# Refining a minibinder against citrate lyase holo-[acyl-carrier protein] synthase

The target is citrate lyase holo-[acyl-carrier protein] synthase from *Hathewaya histolytica*; the sequence shown may be one domain of it. The binder is a 90-residue helical minibinder. All structures here are modelled, and every effect on binding is a computed prediction, not a measurement.

Target sequence: MWRRLSLVIPHIRIMYSAEDVLNAREYRVSFQEDLIEEYKETLVVMRVNYPGIEKDNRLTRDIIGIMKEEVYKIFQADILFSKEDFTAEGPLVFWVIKGDSLKIKKTTVDIEETHILGRTLDIDVYNALGNSLSRSDIGYDKRVCFLCNEYAHLCVRSKKHNIKSIIDFIENRYEKYINMEKVHDDK

Starting design: QQINKEFIVNFFNKLMNSRHFRKLKKKRKDNDKKLKKVNKYYKKLEELANTSDEDDVYEVAIDLLDALFDLYFDDDADLDDVDDLNYFLQ

A model of the two together, with the target as the first chain:
């Protein structure tokens, strides 16, 4: 009979509070400023755009892991720093990338708009001076809600879509990605 | 997680004093109407926190949240804290 008490660390459920989310954000902003000061290059920060408190979960970890590799393939040798974190804000990936920050922003917006999992992501880009780059800085319109044609900001503000519908969309995109991978791997 | 008066007040105190919000505020003119509206509701929230029940604090918190959405939308700014609170108050 196999004993698992002392030799198997049970999965500890990490229950984040809303205050934990705020504290994690303050730490992240400070860490981002340190990276900009050290490297003086473009900073890219990727998250899954997941609603509510429980942002670090199996779904968001799987999505970030997939998309981490996709972003790495695009930037490869230009990556000067890479770090993956798991906090109350959910899975986070940081990159410092050598190159023109506006071109990098355009590339990250293209990923968000065209990859099947891209609509589930929020990829922030900061220039070498630490200024956040917006879609308007590269001539693009504001981010559109992935459930409707409204600006994402207005949908969140009005609570047009409940949390379950948002999570269902993210799950459905992940399932579509996995099914596409199964078809490609049938050889 | 319970959403109560203390949580709401603490959340907005951290947001309003955050480095992110201070940078956004510095981009604004001294007479910016949207920033004035944010500051008005934040001051009202602080006043109610010491003397009023959770329903009064909740109503002002919604007004403050709306004012923040207006401000952040103009700047195309990162809304994560504001978005999170909007969902927490569901």
């Amino acid at each position: 009979m196999w004993r698992r008490l002392s030799l198997v660390i049970p999965h500890i459920r990490i229950m984040y509070s809303a205050e934990d989310v705020l504290n994690a954000r303050e730490y992240r902003v400070s860490f981002q400023e340190d990276l900009i000061e050290e490297y003086k290059e473009t900073l890219v920060v990727m998250r899954v755009n997941y609603p509510g408190i429980e942002k670090d979960n199996r779904l968001t970890r799987d999505i970030i892991g997939i998309m981490k590799e996709e972003v790495y393939k695009i930037f490869q040798a230009d990556i000067l720093f890479s770090k993956e974190d798991f906090t109350a804000e959910g899975p986070l990936v940081f990159w410092v990338i050598k190159g023109d920050s506006l071109k990098i922003k355009k590339t990250t917006v293209d990923i968000e708009e065209t990859h099947i999992l891209g609509r589930t992501l929020d990829i922030d880009v900061y220039n070498a001076l630490g200024n956040s780059l917006s879609r308007s800085d590269i001539g693009y319109d504001k981010r559109v809600c992935f459930l409707c044609n409204e600006y994402a900001h207005l949908c969140v503000r009005s609570k047009k879509h409940n949390i379950k519908s948002i999570i269902d969309f993210i799950e459905n995109r992940y399932e579509k990605y996995i099914n596409m991978e199964k078809v490609h791997d049938d050889k | 997680q319970q959403i109560n008066k203390e949580f709401i007040v603490n959340f907005f105190n951290k947001l309003m004093n955050s480095r992110h919000f201070r940078k956004l505020k510095k981009k604004r003119k001294d007479n910016d109407k949207k920033l004035k509206k944010v500051n008005k509701y934040y001051k009202k929230l602080e006043e109610l926190a010491n003397t009023s029940d959770e329903d009064d604090v909740y109503e002002v918190a919604i007004d403050l949240l709306d004012a923040l959405f207006d401000l952040y939308f103009d700047d195309d700014a990162d809304l994560d804290d504001v978005d999170d609170l909007n969902y927490f108050l569901q």

Three binder segments carry the starting interface. On helix 1, Phe7 and Phe11 pack against the target's Ala18 and Leu22, while Lys14 pairs with the target's Glu19. On helix 2, Arg19 and Lys23 both form salt bridges with the target's Glu33. The acidic helices 4 and 5 face a basic part of the target: Asp66 and Asp70 pair with its Arg157, Asp78 and Asp81 with Arg25, Asp80 with Arg47, and Asp84 with Lys55. Near the C-terminus, Tyr87 lies against the target's Val156, Ile163 and Ile166, and Phe88 against its Ala18, Gly52 and Ile53.

Each candidate below carries one or two swaps on the incumbent, the best design so far.

## 1. D66E

The first candidate makes the swap D66E on helix 4. It is predicted to leave binding about unchanged, so the starting design remains the incumbent. Asp66 forms a salt bridge with the target's Arg157; Glu66 keeps it and also packs against that arginine. The likely reason for the small effect is that both side chains carry the same negative charge.

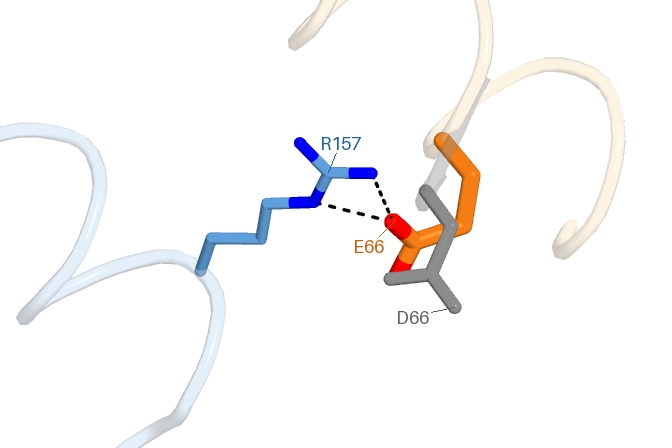
Close-up of D66E with the target's Arg157; the old side chain is gray, the new one orange and the target's residues blue. These views use one predicted model apiece and draw its polar contacts as dashes; the text follows the consensus of the predictions, so the two can differ.

## 2. Q1M

At the N-terminal loop, the candidate carries Q1M. Binding is predicted to stay about the same, and the incumbent stands. Gln1 touches the target's Ser17, whereas Met1 rests on its Ala18 and Ile53. Methionine suits these nonpolar neighbors, but the exchange of contacts appears to bring no net gain.

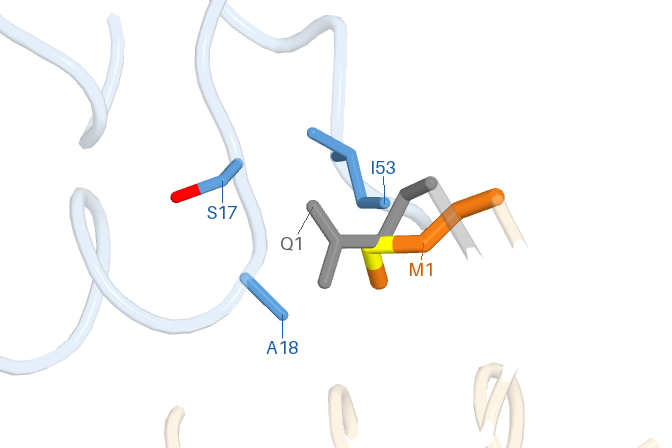
Close-up of Q1M with the target's Ser17, Ala18 and Ile53.

## 3. F88L

This candidate swaps F88L near the end of helix 5. The swap is predicted to impair binding, and the incumbent is kept. Phe88 packs against the target's Ala18, Gly52 and Ile53; for Leu88 the model offers no pose that can be trusted. Leucine is smaller and lacks the aromatic ring, so it probably fills this nonpolar site less well.

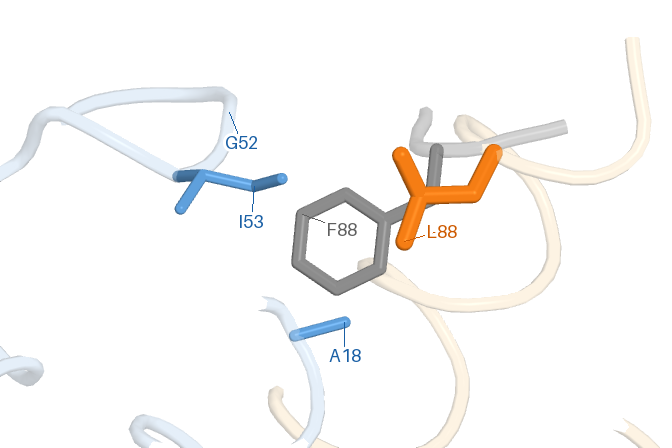
Close-up of F88L with the target's Ala18, Gly52 and Ile53.

## 4. D84N

Here the swap is D84N, on helix 5. Little change in binding is predicted, and the incumbent stays. Asp84 forms a salt bridge with the target's Lys55. Asn84 has no charge to offer and makes only slight contact with the target's Val21, Gly52 and Lys55. Elsewhere, the binder's Asp78 gains contact with the target's Arg25 and a salt bridge with its Arg28, which may offset the loss.

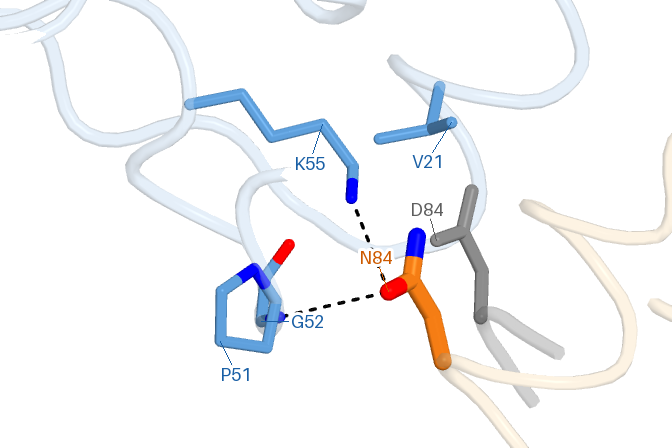
Close-up of D84N with the target's Val21, Pro51, Gly52 and Lys55.

## 5. L89Q

The next candidate has L89Q, one residue from the C-terminus. It is predicted to impair binding, so the incumbent does not change. Leu89 only grazes the target's Lys159, and the pose of Gln89 is too uncertain to read. So slight a contact does not explain the loss.

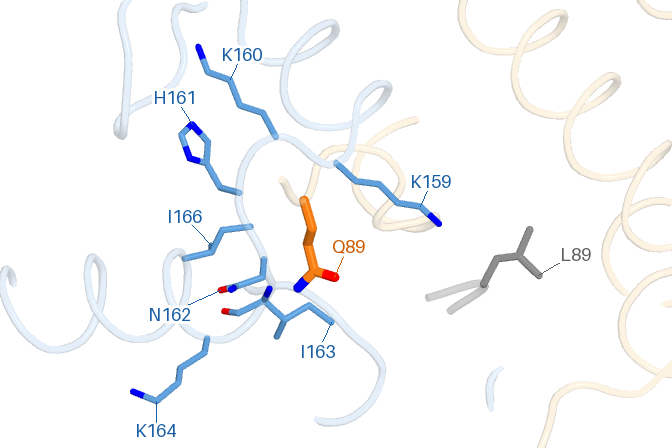
Close-up of L89Q, the variant laid onto the earlier design's pose, with target residues from Lys159 to Ile166.

## 6. F7T and D76E

Two swaps come together: F7T on helix 1 and D76E at the start of helix 5. The pair is predicted to have almost no effect on binding, and the incumbent remains. Phe7 packs against the target's Ala18, a contact that the small, polar Thr7 does not hold. Asp76 touches the target's Ser134; Glu76 adds hydrogen bonds to Ser134 and Ser136 and a salt bridge with Lys142. Gains at one position may balance the loss at the other, but neither swap is isolated.

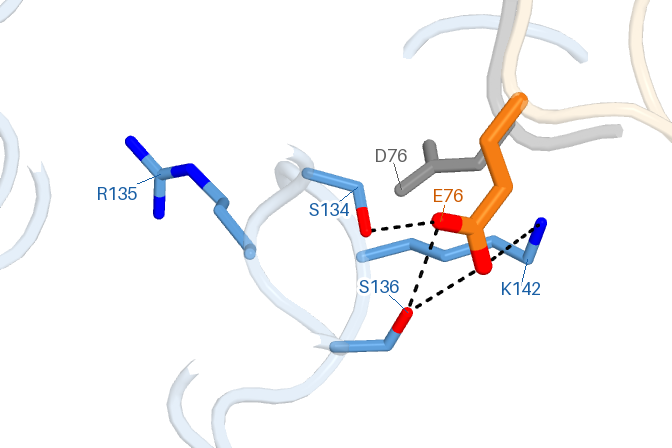
Close-up of D76E with the target's Ser134, Arg135, Ser136 and Lys142.

## 7. R19K and D70Y

This candidate combines R19K on helix 2 with D70Y on helix 4. Together they are predicted to impair binding, which leaves the incumbent in place. Arg19 pairs with the target's Glu33 and Asp70 with its Arg157; neither replacement has a reliable pose. Lysine keeps the positive charge at position 19, while tyrosine removes the negative one at 70, so D70Y is the more likely source of harm. The pair alone cannot settle it.

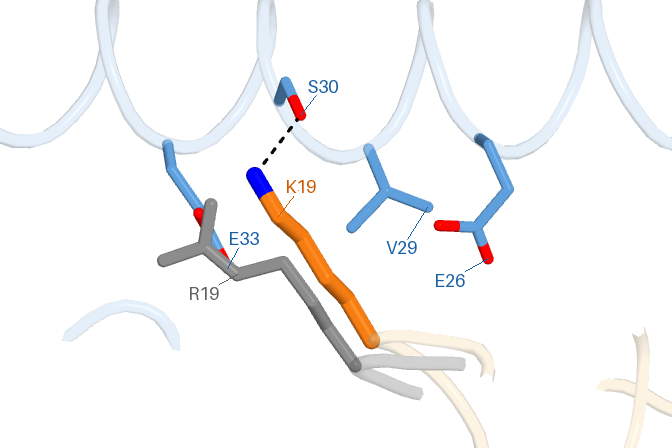
Close-up of R19K with the target's Glu26, Val29, Ser30 and Glu33.

## 8. D70W and F88M

The swaps are D70W on helix 4 and F88M on helix 5. Weaker binding is predicted for the pair, and the incumbent holds. Asp70 loses its charge, and with it the means to pair with the target's Arg157. Phe88 gives up its ring beside the target's Ala18, Gly52 and Ile53. Neither new side chain is placed with confidence. F88L alone already impairs predicted binding, so F88M may contribute, but the shares are unknown.

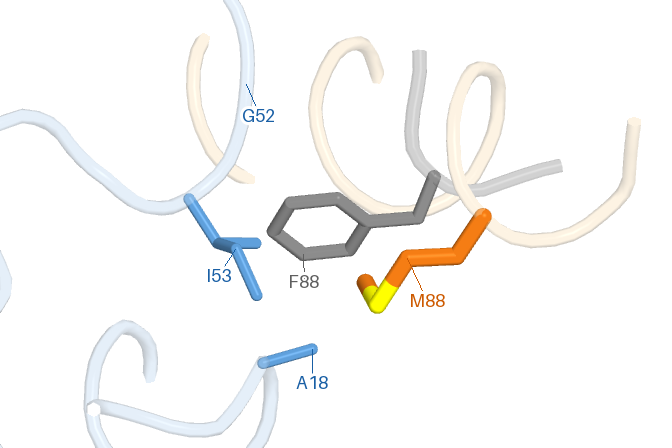
Close-up of F88M with the target's Ala18, Gly52 and Ile53.

## 9. D76N and L89Q

D76N joins L89Q in this candidate, both on helix 5. The combination is predicted to impair binding; the incumbent is retained. Asp76 packs against the target's Ser134 and Leu89 scarcely meets its Lys159, while the new side chains have no dependable pose. Since L89Q does harm by itself, it may account for the result, and D76N cannot be judged.

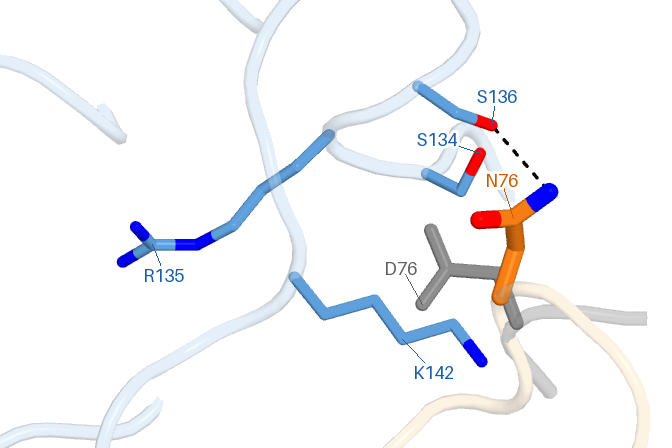
Close-up of D76N with the target's Ser134, Arg135, Ser136 and Lys142.

## 10. F11Y and R19H

On helices 1 and 2, the swaps are F11Y and R19H. Binding is predicted to hold about level, so the incumbent stays. Tyr11 keeps the packing of Phe11 on the target's Leu22 and adds Ala18. His19 loses the salt bridge with the target's Glu33 but hydrogen-bonds to Glu26 and packs against Val29. These new contacts may make up for the lost charge pair.

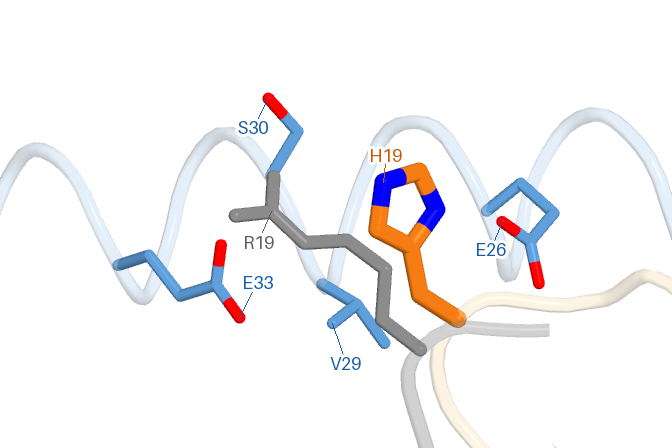
Close-up of R19H with the target's Glu26, Val29, Ser30 and Glu33.

## 11. F69Y and D81E

Helix 4 takes F69Y and helix 5 takes D81E. The pair is predicted to improve binding and becomes the new incumbent. Tyr69 keeps the contact of Phe69 with the target's Arg157 but not that with Val156. Glu81 still packs against the target's Arg25, without the salt bridge or the Leu22 contact that Asp81 has. Elsewhere, the binder's Asp84 gains a salt bridge with Arg25, and Tyr87 gains contact with Pro51. These mixed changes do not clearly explain the gain, and neither swap can be credited alone.

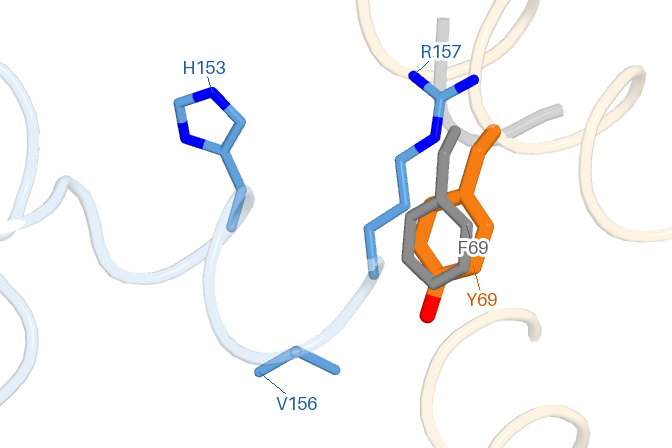
Close-up of F69Y with the target's His153, Val156 and Arg157.

## 12. S18W and L89Q

Built on the new incumbent, this candidate pairs S18W, in the loop between helices 1 and 2, with L89Q. It is predicted to impair binding severely, and the incumbent is unchanged. Ser18 has no steady contact with the target, and Leu89 again only brushes its Lys159; neither replacement is placed reliably. L89Q is harmful alone in the starting design. Bulky Trp18 may add to the damage, though the contacts do not show how.

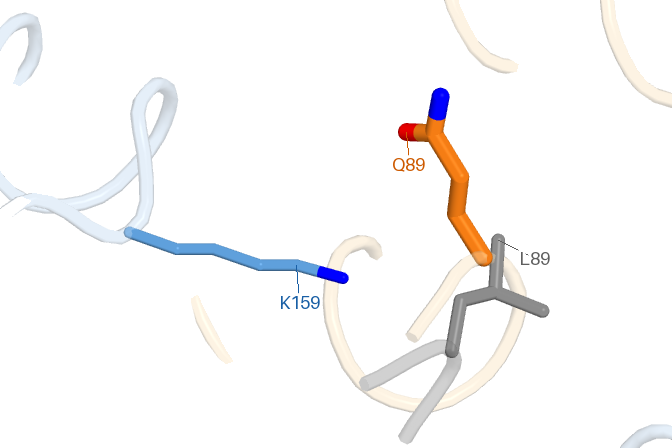
Close-up of L89Q with the target's Lys159.

## 13. R19N and E81K

The swaps R19N on helix 2 and E81K on helix 5 each alter a charge. Together they are predicted to impair binding, and the incumbent stays. Arg19 has a salt bridge with the target's Glu33, which the neutral Asn19 hardly touches. Lys81 still packs against the target's Arg25, as Glu81 does, but now sets positive beside positive. Poorer charge matching is the probable cause; the share of each swap is unresolved.

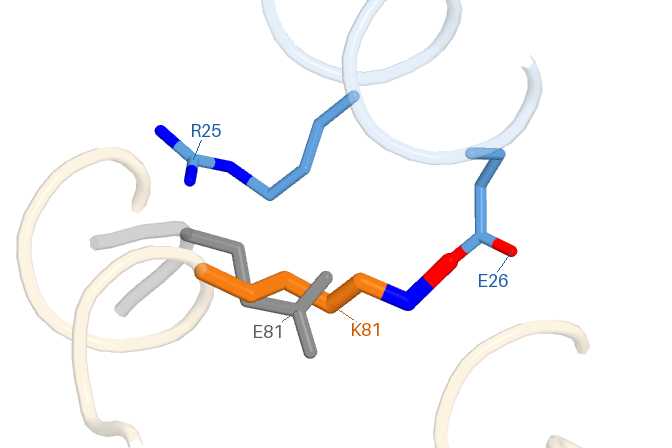
Close-up of E81K with the target's Arg25 and Glu26.

## 14. D84E and F88L

Two helix 5 swaps, D84E and F88L, make up this candidate. Binding is predicted to suffer, so the incumbent holds its place. Asp84 pairs with the target's Arg25 and Lys55; Glu84 keeps only Lys55 and packs against Val21. Leu88 retains the contacts of Phe88 with the target's Ala18 and Ile53 but loses Val21. F88L also does harm alone, so the smaller side chain is a likely contributor, while D84E remains unresolved.

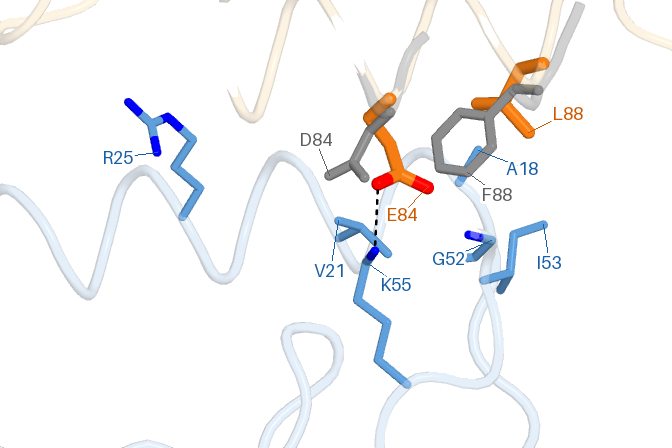
Close-up of D84E and F88L with the target's Ala18, Val21, Arg25, Gly52, Ile53 and Lys55.

## 15. D83W and L89H

D83W and L89H sit together on helix 5 in this candidate. A large loss of binding is predicted, and the incumbent is kept. Asp83 packs against the target's Val156, and Leu89 barely reaches its Lys159. Neither Trp83 nor His89 has a trustworthy pose. Tryptophan is far bulkier than aspartate and may not fit, but the loss cannot be divided between the swaps.

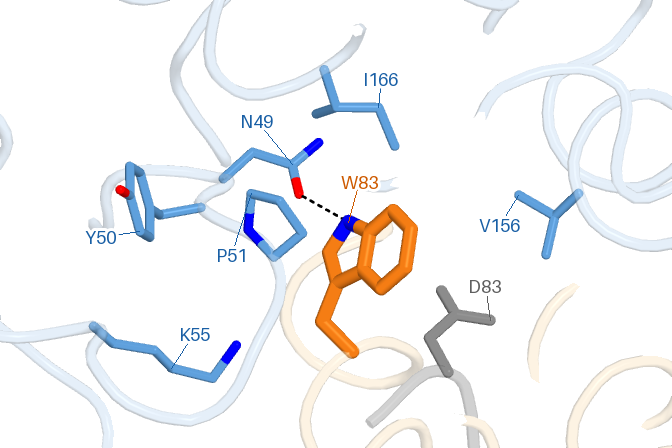
Close-up of D83W with the target's Asn49, Tyr50, Pro51, Lys55, Val156 and Ile166.

## 16. F11Y and D76E

Both swaps, F11Y on helix 1 and D76E on helix 5, have appeared before with other partners. Together they are predicted to improve binding, and this candidate becomes the incumbent. Tyr11 keeps the target's Leu22 and adds Ala18. Asp76 lightly touches the target's Ser134 and Ser136, whereas Glu76 packs against Arg135. A longer acidic side chain beside a basic residue is a plausible source of the gain, but neither swap is isolated.

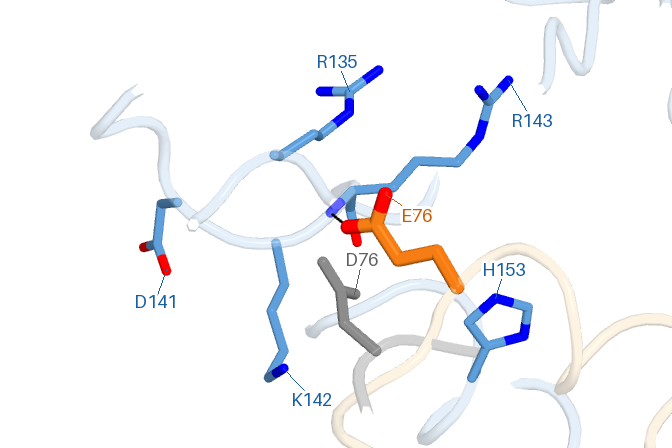
Close-up of D76E, the old binder laid onto the new pose, with the target's Arg135, Asp141, Lys142, Arg143 and His153.

## 17. Y11L

Position 11 changes again, with the single swap Y11L. It is predicted to improve binding by a large margin, and the candidate becomes the incumbent. Leu11 keeps the packing on the target's Leu22 but gives up Ala18, while the binder's Lys14 gains contact with the target's Asn23. A fully nonpolar side chain probably suits Leu22 better than one with a hydroxyl group. The contacts do not explain so large a gain.

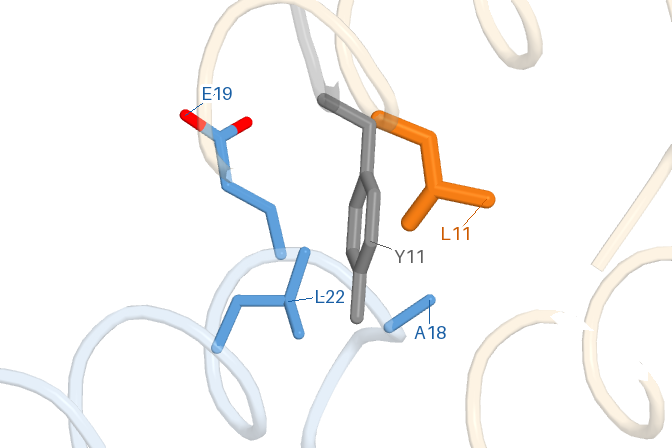
Close-up of Y11L with the target's Ala18, Glu19 and Leu22.

## 18. R19K

R19K returns, this time alone. It is predicted to make no real difference to binding, and the incumbent stays. Arg19 and Lys19 both form a salt bridge with the target's Glu33 and a hydrogen bond from the binder's backbone to Glu26. The shared positive charge likely makes them interchangeable. This adds to the suspicion that D70Y does the harm in candidate 7, although the incumbent there is different.

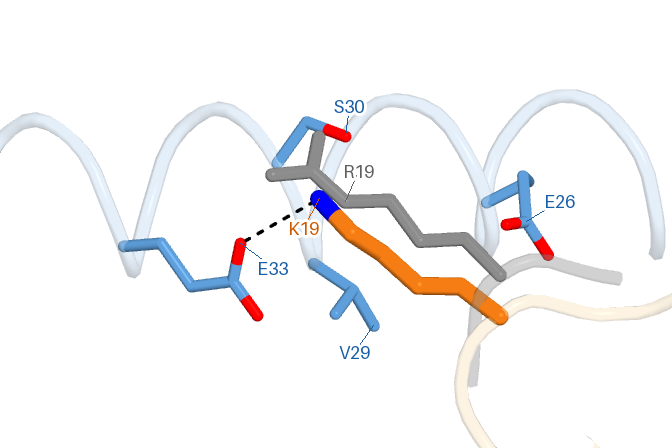
Close-up of R19K with the target's Glu26, Val29, Ser30 and Glu33.

## The final design

The best design overall is the Y11L candidate. It differs from the start by F11L, F69Y, D76E and D81E, and is predicted to improve binding greatly over it.

Final design: QQINKEFIVNLFNKLMNSRHFRKLKKKRKDNDKKLKKVNKYYKKLEELANTSDEDDVYEVAIDLLDALYDLYFDDEADLDEVDDLNYFLQ

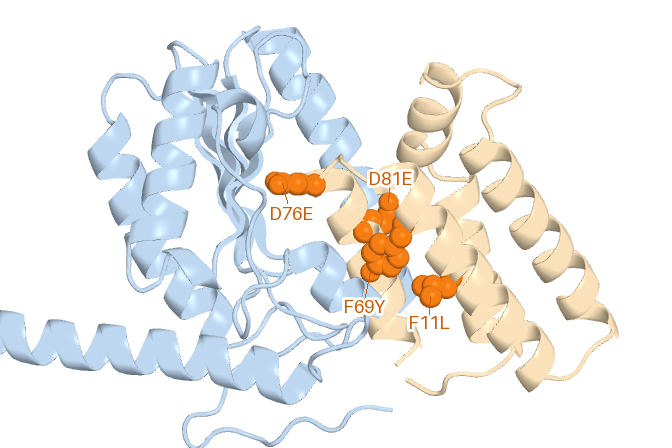
The whole final complex, with the target pale blue, the binder pale orange and the side chains that differ from the start shown as orange spheres.

## What this target wants from a binder

The predictions favor a nonpolar side chain at position 11, against the target's Leu22. Leucine is far better than tyrosine there, though it is never compared directly with phenylalanine. At 88, they favor phenylalanine among the target's Ala18, Gly52 and Ile53: leucine does harm alone, and leucine and methionine both appear in weakened pairs. Leucine is also best kept at 89, where glutamine is harmful alone, even though the contacts do not show why.

Charge should complement the target. Position 19 favors arginine or lysine near Glu33; histidine is tolerated in one pair, and asparagine occurs in a harmful one. Position 66 accepts either acid beside Arg157. At 70, aspartate seems worth keeping, since both aromatic replacements occur in weakened pairs. Glutamate at 81, near Arg25, belongs to an improved pair, and lysine there to a weakened one. Glutamate at 76 appears in one neutral pair and one improved pair, so its value is less certain. The salt bridge from position 84 to Lys55 looks less critical, as asparagine alone costs little.

The predictions advise against trimming Phe88 or placing a polar side chain at 89. More tentatively, they caution against tryptophan at 18 or 83, since each is tried only alongside a change at 89.